The target is a putative pterin-4-alpha-carbinolamine dehydratase from Pseudomonadaceae. Its site consists of one face of a helix, the neighbouring strands and a short loop, where hydrophobic side chains lie among charged groups and exposed backbone.

Target sequence: MSDAQPSQVQAAAAEESRVSDEELTTLLEQIPDWNIRVRNGVKQLEKVYGFKDFKQALNFVNAVGGMAEKANHHPALLLEWGQVTVTWWSHEIKGLHPRDFQLASRTDELSK

The starting design is a 69-residue helical minibinder: NEEEEEDEIEELEIKLLLLARKGSKEKMEEFLRRIVEFLEKGKLSRKMREKVIKIIIKLIEKIIKKKKN

Co-folded model of the target and the binder:
Amino acid sequence: MSDAQPSQVQAAAAEESRVSDEELTTLLEQIPDWNIRVRNGVKQLEKVYGFKDFKQALNFVNAVGGMAEKANHHPALLLEWGQVTVTWWSHEIKGLHPRDFQLASRTDELSK
Amino acid sequence: NEEEEEDEIEELEIKLLLLARKGSKEKMEEFLRRIVEFLEKGKLSRKMREKVIKIIIKLIEKIIKKKKN
């Protein structure tokens, strides 16, 4: 019997790695100000942070970016005057992993 | 546009899941009003409208069960 194709193995591993709906509700209780967005069928964690001006928003973006580099896991960051939108998800599994919730929590710590 | 509608429906289903677990009756009623308003704007395909109606039915069932407690 031949093994499954590599793409089939990756898809099965990705499904196993994604948080379940039950896990999602439990993990969200730990980061209550974050919301779930769905884009192109992919669940994502998203939060909008407000700042006094563009410079403070930019400083926050740089702090989050630095954290992301050290973790080797990267969010989407949208910088606007006085506002930053941070979106975490795991691209390779096209969804959410427990690590995304941990990094969302660390993002909140950087905002203080 | 159809993919965008599917994303929106999935977001509503997730919100229902969260409310069913920890939502108050008041939050469920507020969500119901928002879903009805979303449906009444008339921008959904027939298929997507049917999915939203199923969500509404489930939400109403949960509101009724919460009222008995």

The binder's first helix spans the site, from the target's loop at N40 and G41 to its helix at D21 to E29. Each round mutates the baseline, the best binder so far. All structures and binding effects are computed rather than measured, and may be mistaken.

## Round 1: D7E and I14L

Binder D7 rests against target V38, R39 and N40 and hydrogen-bonds to the backbone of N40 and G41, while binder I14 meets target I36 and K43. The change to E7 and L14 seems to hurt predicted binding greatly. No reliable binding mode emerges. Both mutations preserve chemical character, which suggests that length or branching matters at one or both positions.

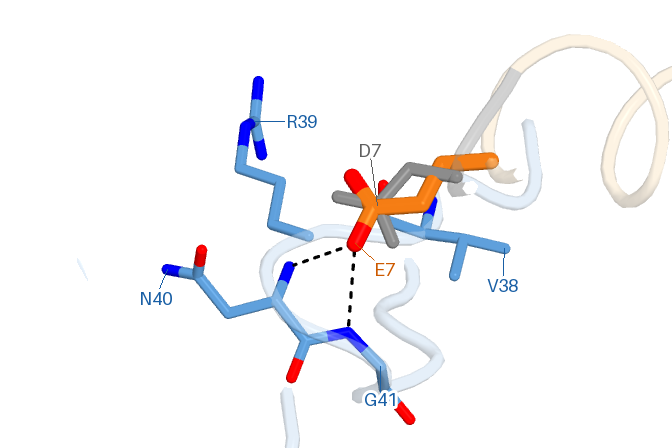
D7E beside target V38 to G41, with the old side chain gray, the new one orange and target residues blue. Throughout, dashed lines are the polar contacts of just the one model drawn; only those that persist from model to model count as bonds in the text.

## Round 2: E3Q and L18I

Binder E3 grazes target N40, and L18 lies against target T25 and L28. Carrying both mutations, the modelled complex appears more stable, and this variant becomes the baseline. Q3 settles against N40, while I18 keeps only L28. A neutral amide may suit the loop, or isoleucine may fit L28 better.

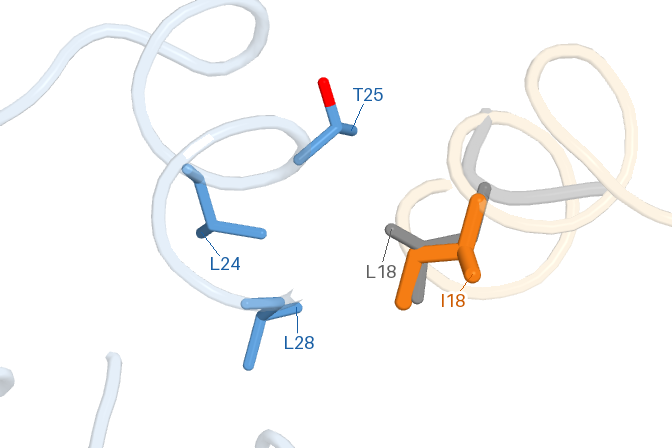
L18I beside target L24, T25 and L28.

## Round 3: Q3E, I14M, R21Y and K22A

Binder Q3 touches target N40, and I14 touches I36 and K43. Binder R21 contacts target T25 and T26 and forms a salt bridge with E29, which binder K22 only brushes. The variant is predicted to bind far less strongly than the baseline. Its placement is uncertain. Removing positive charge near E29 is one plausible cause among several.

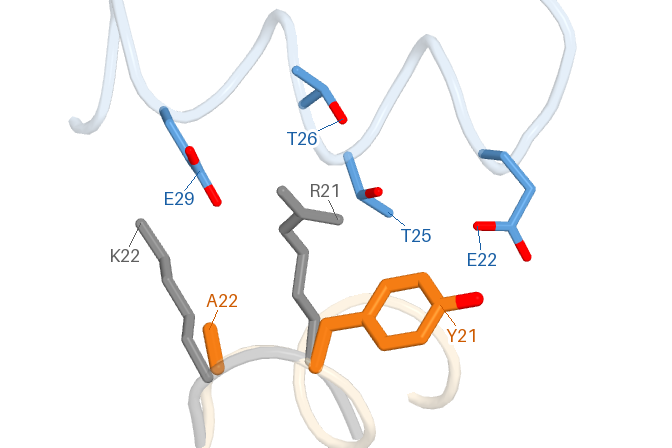
R21Y and K22A, overlaid on the earlier pose, near target T25, T26 and E29.

## Round 4: D7H, E10M, L17M and R21K

Binder D7 holds the target loop, E10 and R21 pair with target K43 and E29 respectively, and L17 meets target D21 and T25. In computed binding, the result is a large loss. No dependable complex forms, perhaps because histidine cannot copy aspartate's backbone bonds and methionine cannot form a salt bridge.

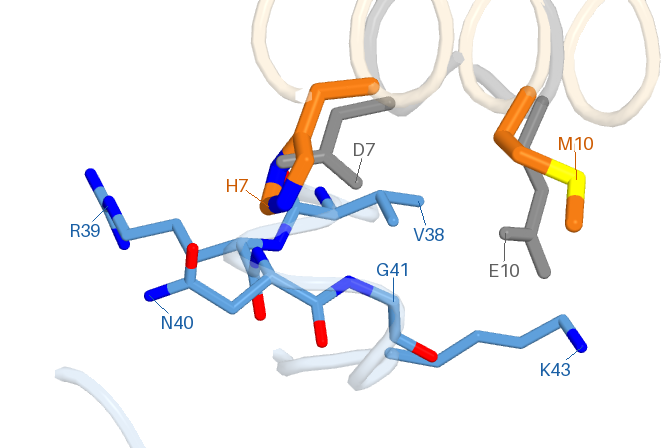
D7H and E10M, overlaid on the earlier pose, near target V38 to G41 and K43.

## Round 5: E13R and I56K

Neither E13, on the binder's first helix, nor I56, on its third, steadily touches the target. The change seems to help predicted binding, and both mutations are kept. R13 forms a salt bridge with target D21, while K56 makes no lasting contact. The new charge pair probably outweighs repulsion from nearby target K43.

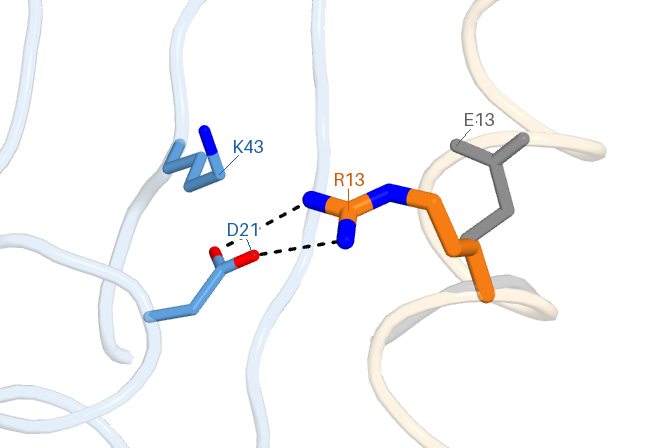
E13R with target D21 and K43.

## Round 6: I9V, R21K, L44F and I64E

Of these binder residues, only R21 engages the target, hydrogen-bonding to T25 and T26 and pairing with E29. With all four mutations, the modelled complex appears more stable and becomes the baseline. K21 gives up the T25 hydrogen bond, retains the other interactions and also lies against E29. Lysine may fit more closely, though the other mutations could contribute through the fold.

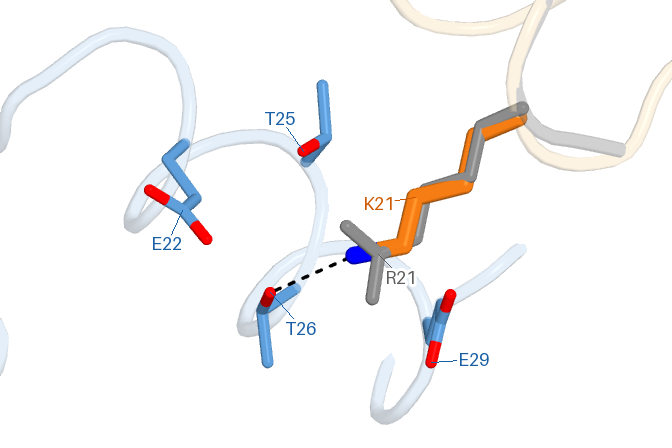
R21K beside target T25, T26 and E29.

## Round 7: R33K and E61A

Binder R33 and E61, on the second and third helices, lack steady target contacts. The variant is expected to bind about as strongly as the baseline, which stays unchanged. The replacements also remain off the interface, which likely explains the tolerance.

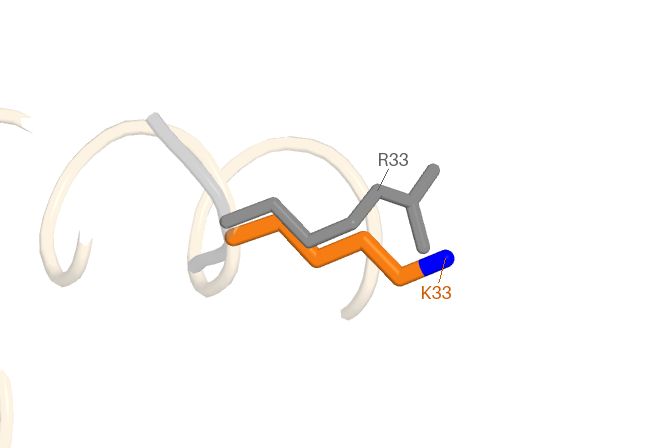
R33K, with no target residue close enough to draw.

## Round 8: E6D and M28N

Binder E6 and M28, on the first and second helices, have no regular partner on the target. Computed binding shows a large loss relative to the baseline. Neither new residue engages the target, although binder E10 gains packing against target K43 and binder K22 loses its contact with target E29. These shifts hardly explain the loss. Aspartate and asparagine are poor helix formers, so the fold may suffer.

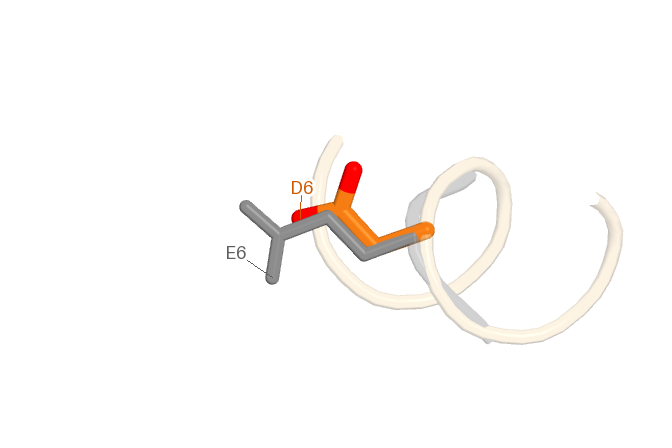
E6D, with no target residue in drawing range.

## Round 9: M28N and E61A

Binder M28 and E61 both lie outside the interface. This change seems to hurt predicted binding severely. Their replacements gain no contacts, and binder K22 again leaves target E29. M28N, shared with round 8, is the likelier cause, since E61A was tolerated in round 7. Methionine may support the packing of the binder's helices.

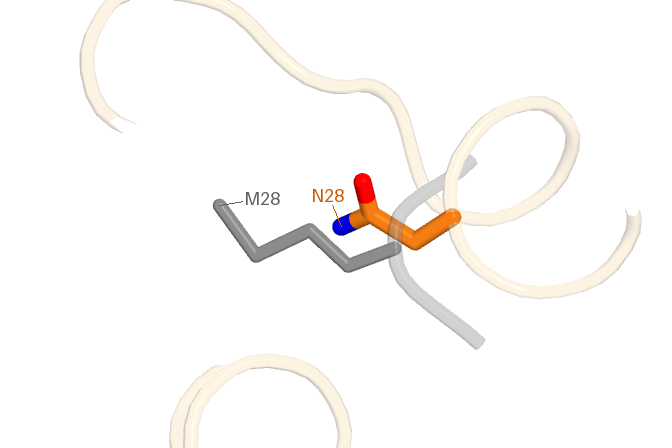
M28N, with no target residue near enough to show.

## Round 10: E10D and I18L

Binder E10 touches target V38 and pairs with K43, while I18 rests on target L28. Carrying these mutations, the modelled complex appears less stable than the baseline. D10 keeps V38 but loses the salt bridge, presumably because it is too short. L18 regains target T25, so a broader contact there does not rescue the pair.

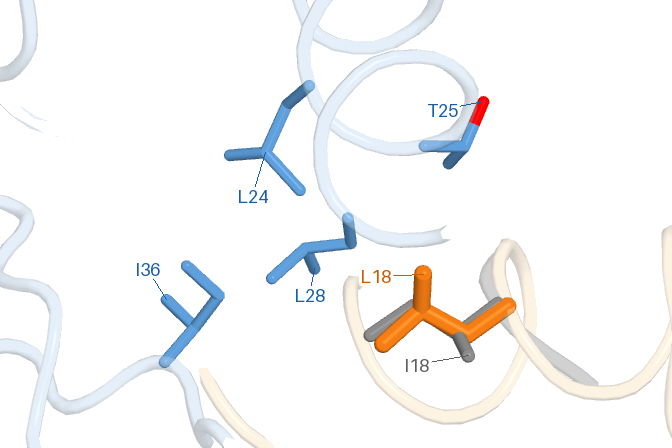
I18L beside target L24, T25, L28 and I36.

## Round 11: Q3I, D7N, E11R and L17S

Binder Q3 and D7 meet the target loop, and L17 touches target D21. Binder E11 pairs with target R37 and hydrogen-bonds to the V38 backbone. The variant is predicted to bind far more weakly. It has no well-defined position. An arginine facing R37 would likely be repelled, but the other mutations may share responsibility.

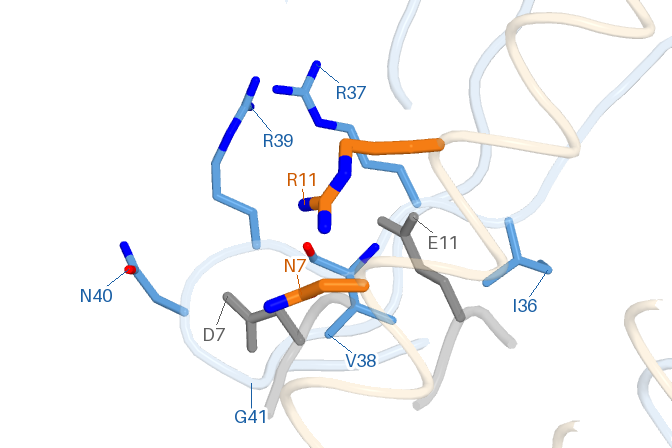
D7N and E11R along target I36 to G41.

## Round 12: D7L and I18L

Binder D7 bonds to the target loop's backbone, and I18 contacts target L28. For predicted binding, the result is a heavy loss. The binder cannot be placed reliably. Because L18 is compatible with a defined complex in earlier designs, suspicion falls on L7, whose side chain cannot form hydrogen bonds.

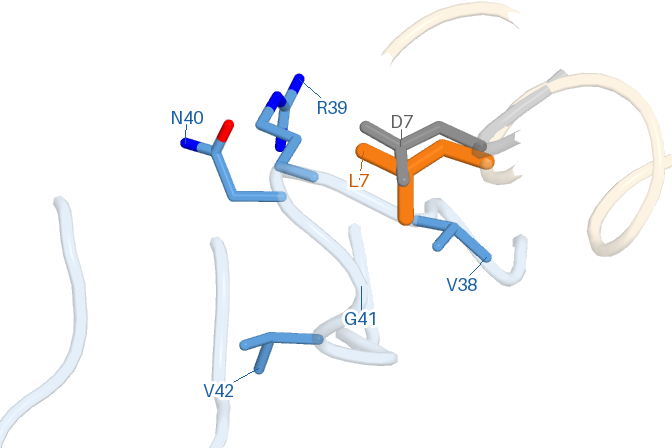
D7L, overlaid on the earlier pose, beside target V38 to V42.

## Round 13: E11F and K21Q

Binder E11 engages target R37 and V38, while K21 engages T25, T26 and E29. The change seems to hurt computed binding greatly. F11 merely skims target I36 and V38, and Q21 touches and hydrogen-bonds to T25 alone. Losing both salt bridges and the bond to the V38 backbone probably explains the decline.

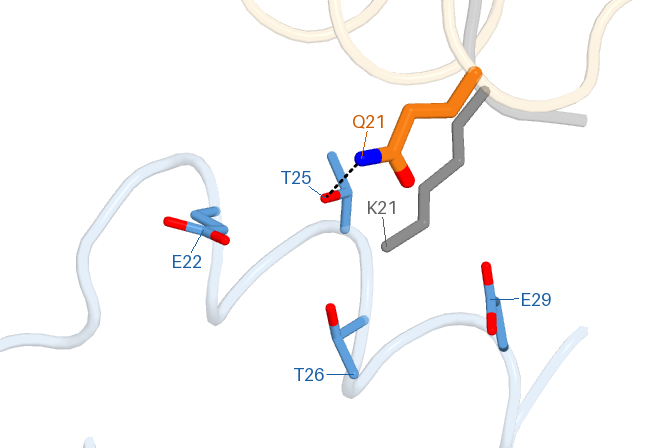
K21Q near target T25, T26 and E29.

## Round 14: I18V and F31L

Binder I18 sits against target L28, whereas F31, on the second helix, has no steady target contact. With both mutations, the modelled complex appears less stable. V18 only grazes target L24, T25 and L28, and L31 stays off the interface. Valine may underfill this patch, though F31L could also disturb the fold.

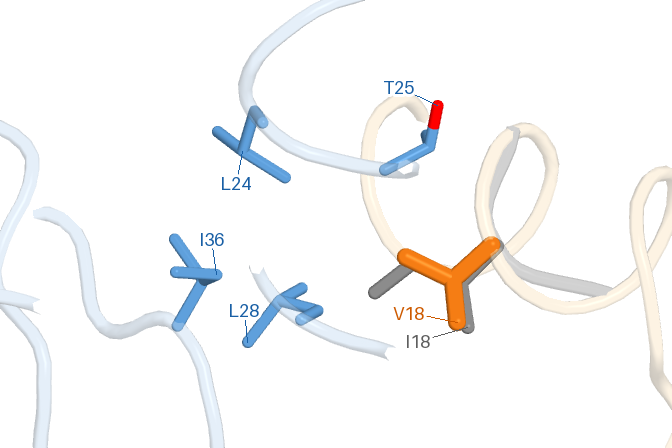
I18V beside target L24, T25, L28 and I36.

## Round 15: E11R and L17D

Binder E11 pairs with target R37, and L17 lies against target D21. The variant is expected to bind much less strongly than the baseline. No credible binding mode remains. Each mutation would put like charges together, making repulsion a reasonable explanation.

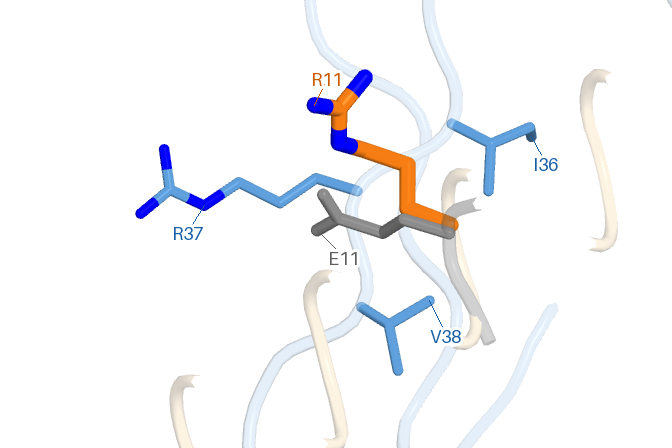
E11R beside target I36, R37 and V38.

## Round 16: L17A and I18D

Binder L17 and I18 cover D21 and L28 on the target helix. Computed binding shows a large loss against the baseline. The new contacts cannot be assigned with confidence. Alanine offers less surface, and aspartate would set a charge against hydrophobic L28, so either could weaken this end of the interface.

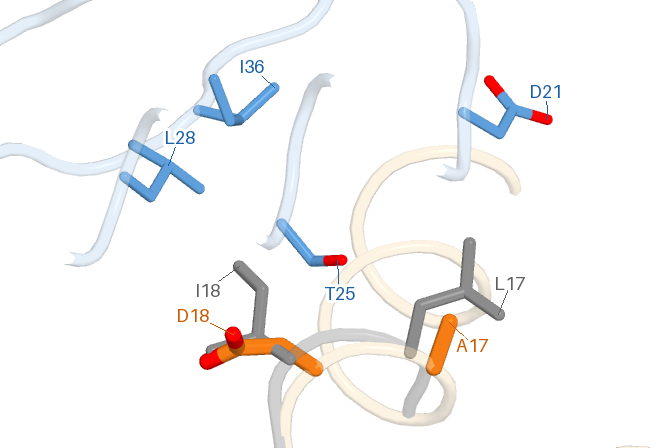
I18D and L17A near target D21, T25, L28 and I36.

## Round 17: I14K and K21R

Binder I14 lies against target I36 and K43, while K21 meets T25, T26 and E29. The change seems to hurt predicted binding sharply. The complex is poorly defined. Earlier baselines accommodate R21, so the likelier cause is I14K, which would bring positive charge beside K43 and hydrophobic I36.

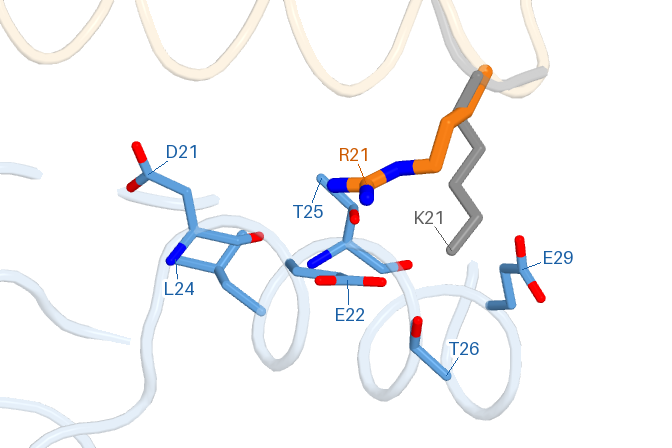
K21R, overlaid on the earlier pose, near target T25, T26 and E29.

## The final design

The best design is that of round 6, carrying E3Q, I9V, E13R, L18I, R21K, L44F, I56K and I64E. It is predicted to bind far better than the start, through a confidently modelled interface.

Final sequence: NEQEEEDEVEELRIKLLILAKKGSKEKMEEFLRRIVEFLEKGKFSRKMREKVIKIKIKLIEKIEKKKKN

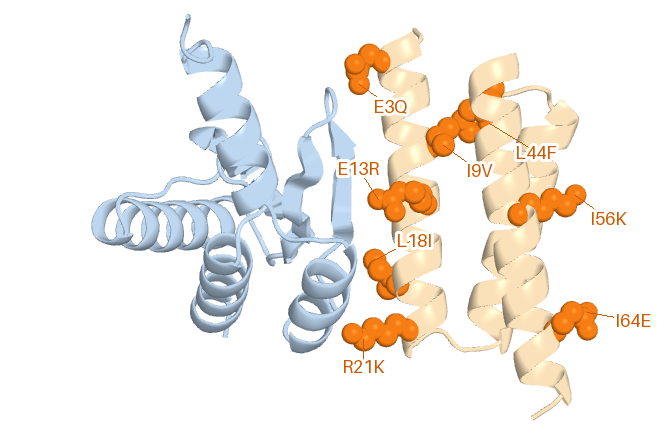
The final complex, with the target pale blue, the binder pale orange and side chains that differ from the start as orange spheres.

The predictions favor acidic binder residues facing the target's strands and loop: D7 for the N40 and G41 backbone, E10 for K43, and E11 for R37 and the V38 backbone. Facing the target helix, they favor basic ones, R13 for D21 and K21 for E29. Binder I14, L17 and I18 supply nonpolar packing in between, with Q3 and K22 at the edges. Since mutations always come in groups, these individual preferences remain inferences.

The predictions disfavor replacing binder D7, E11 or I14, shortening E10 or I18, and putting small or charged residues at positions 17 and 18. They also favor keeping binder M28, which may support the fold behind the interface.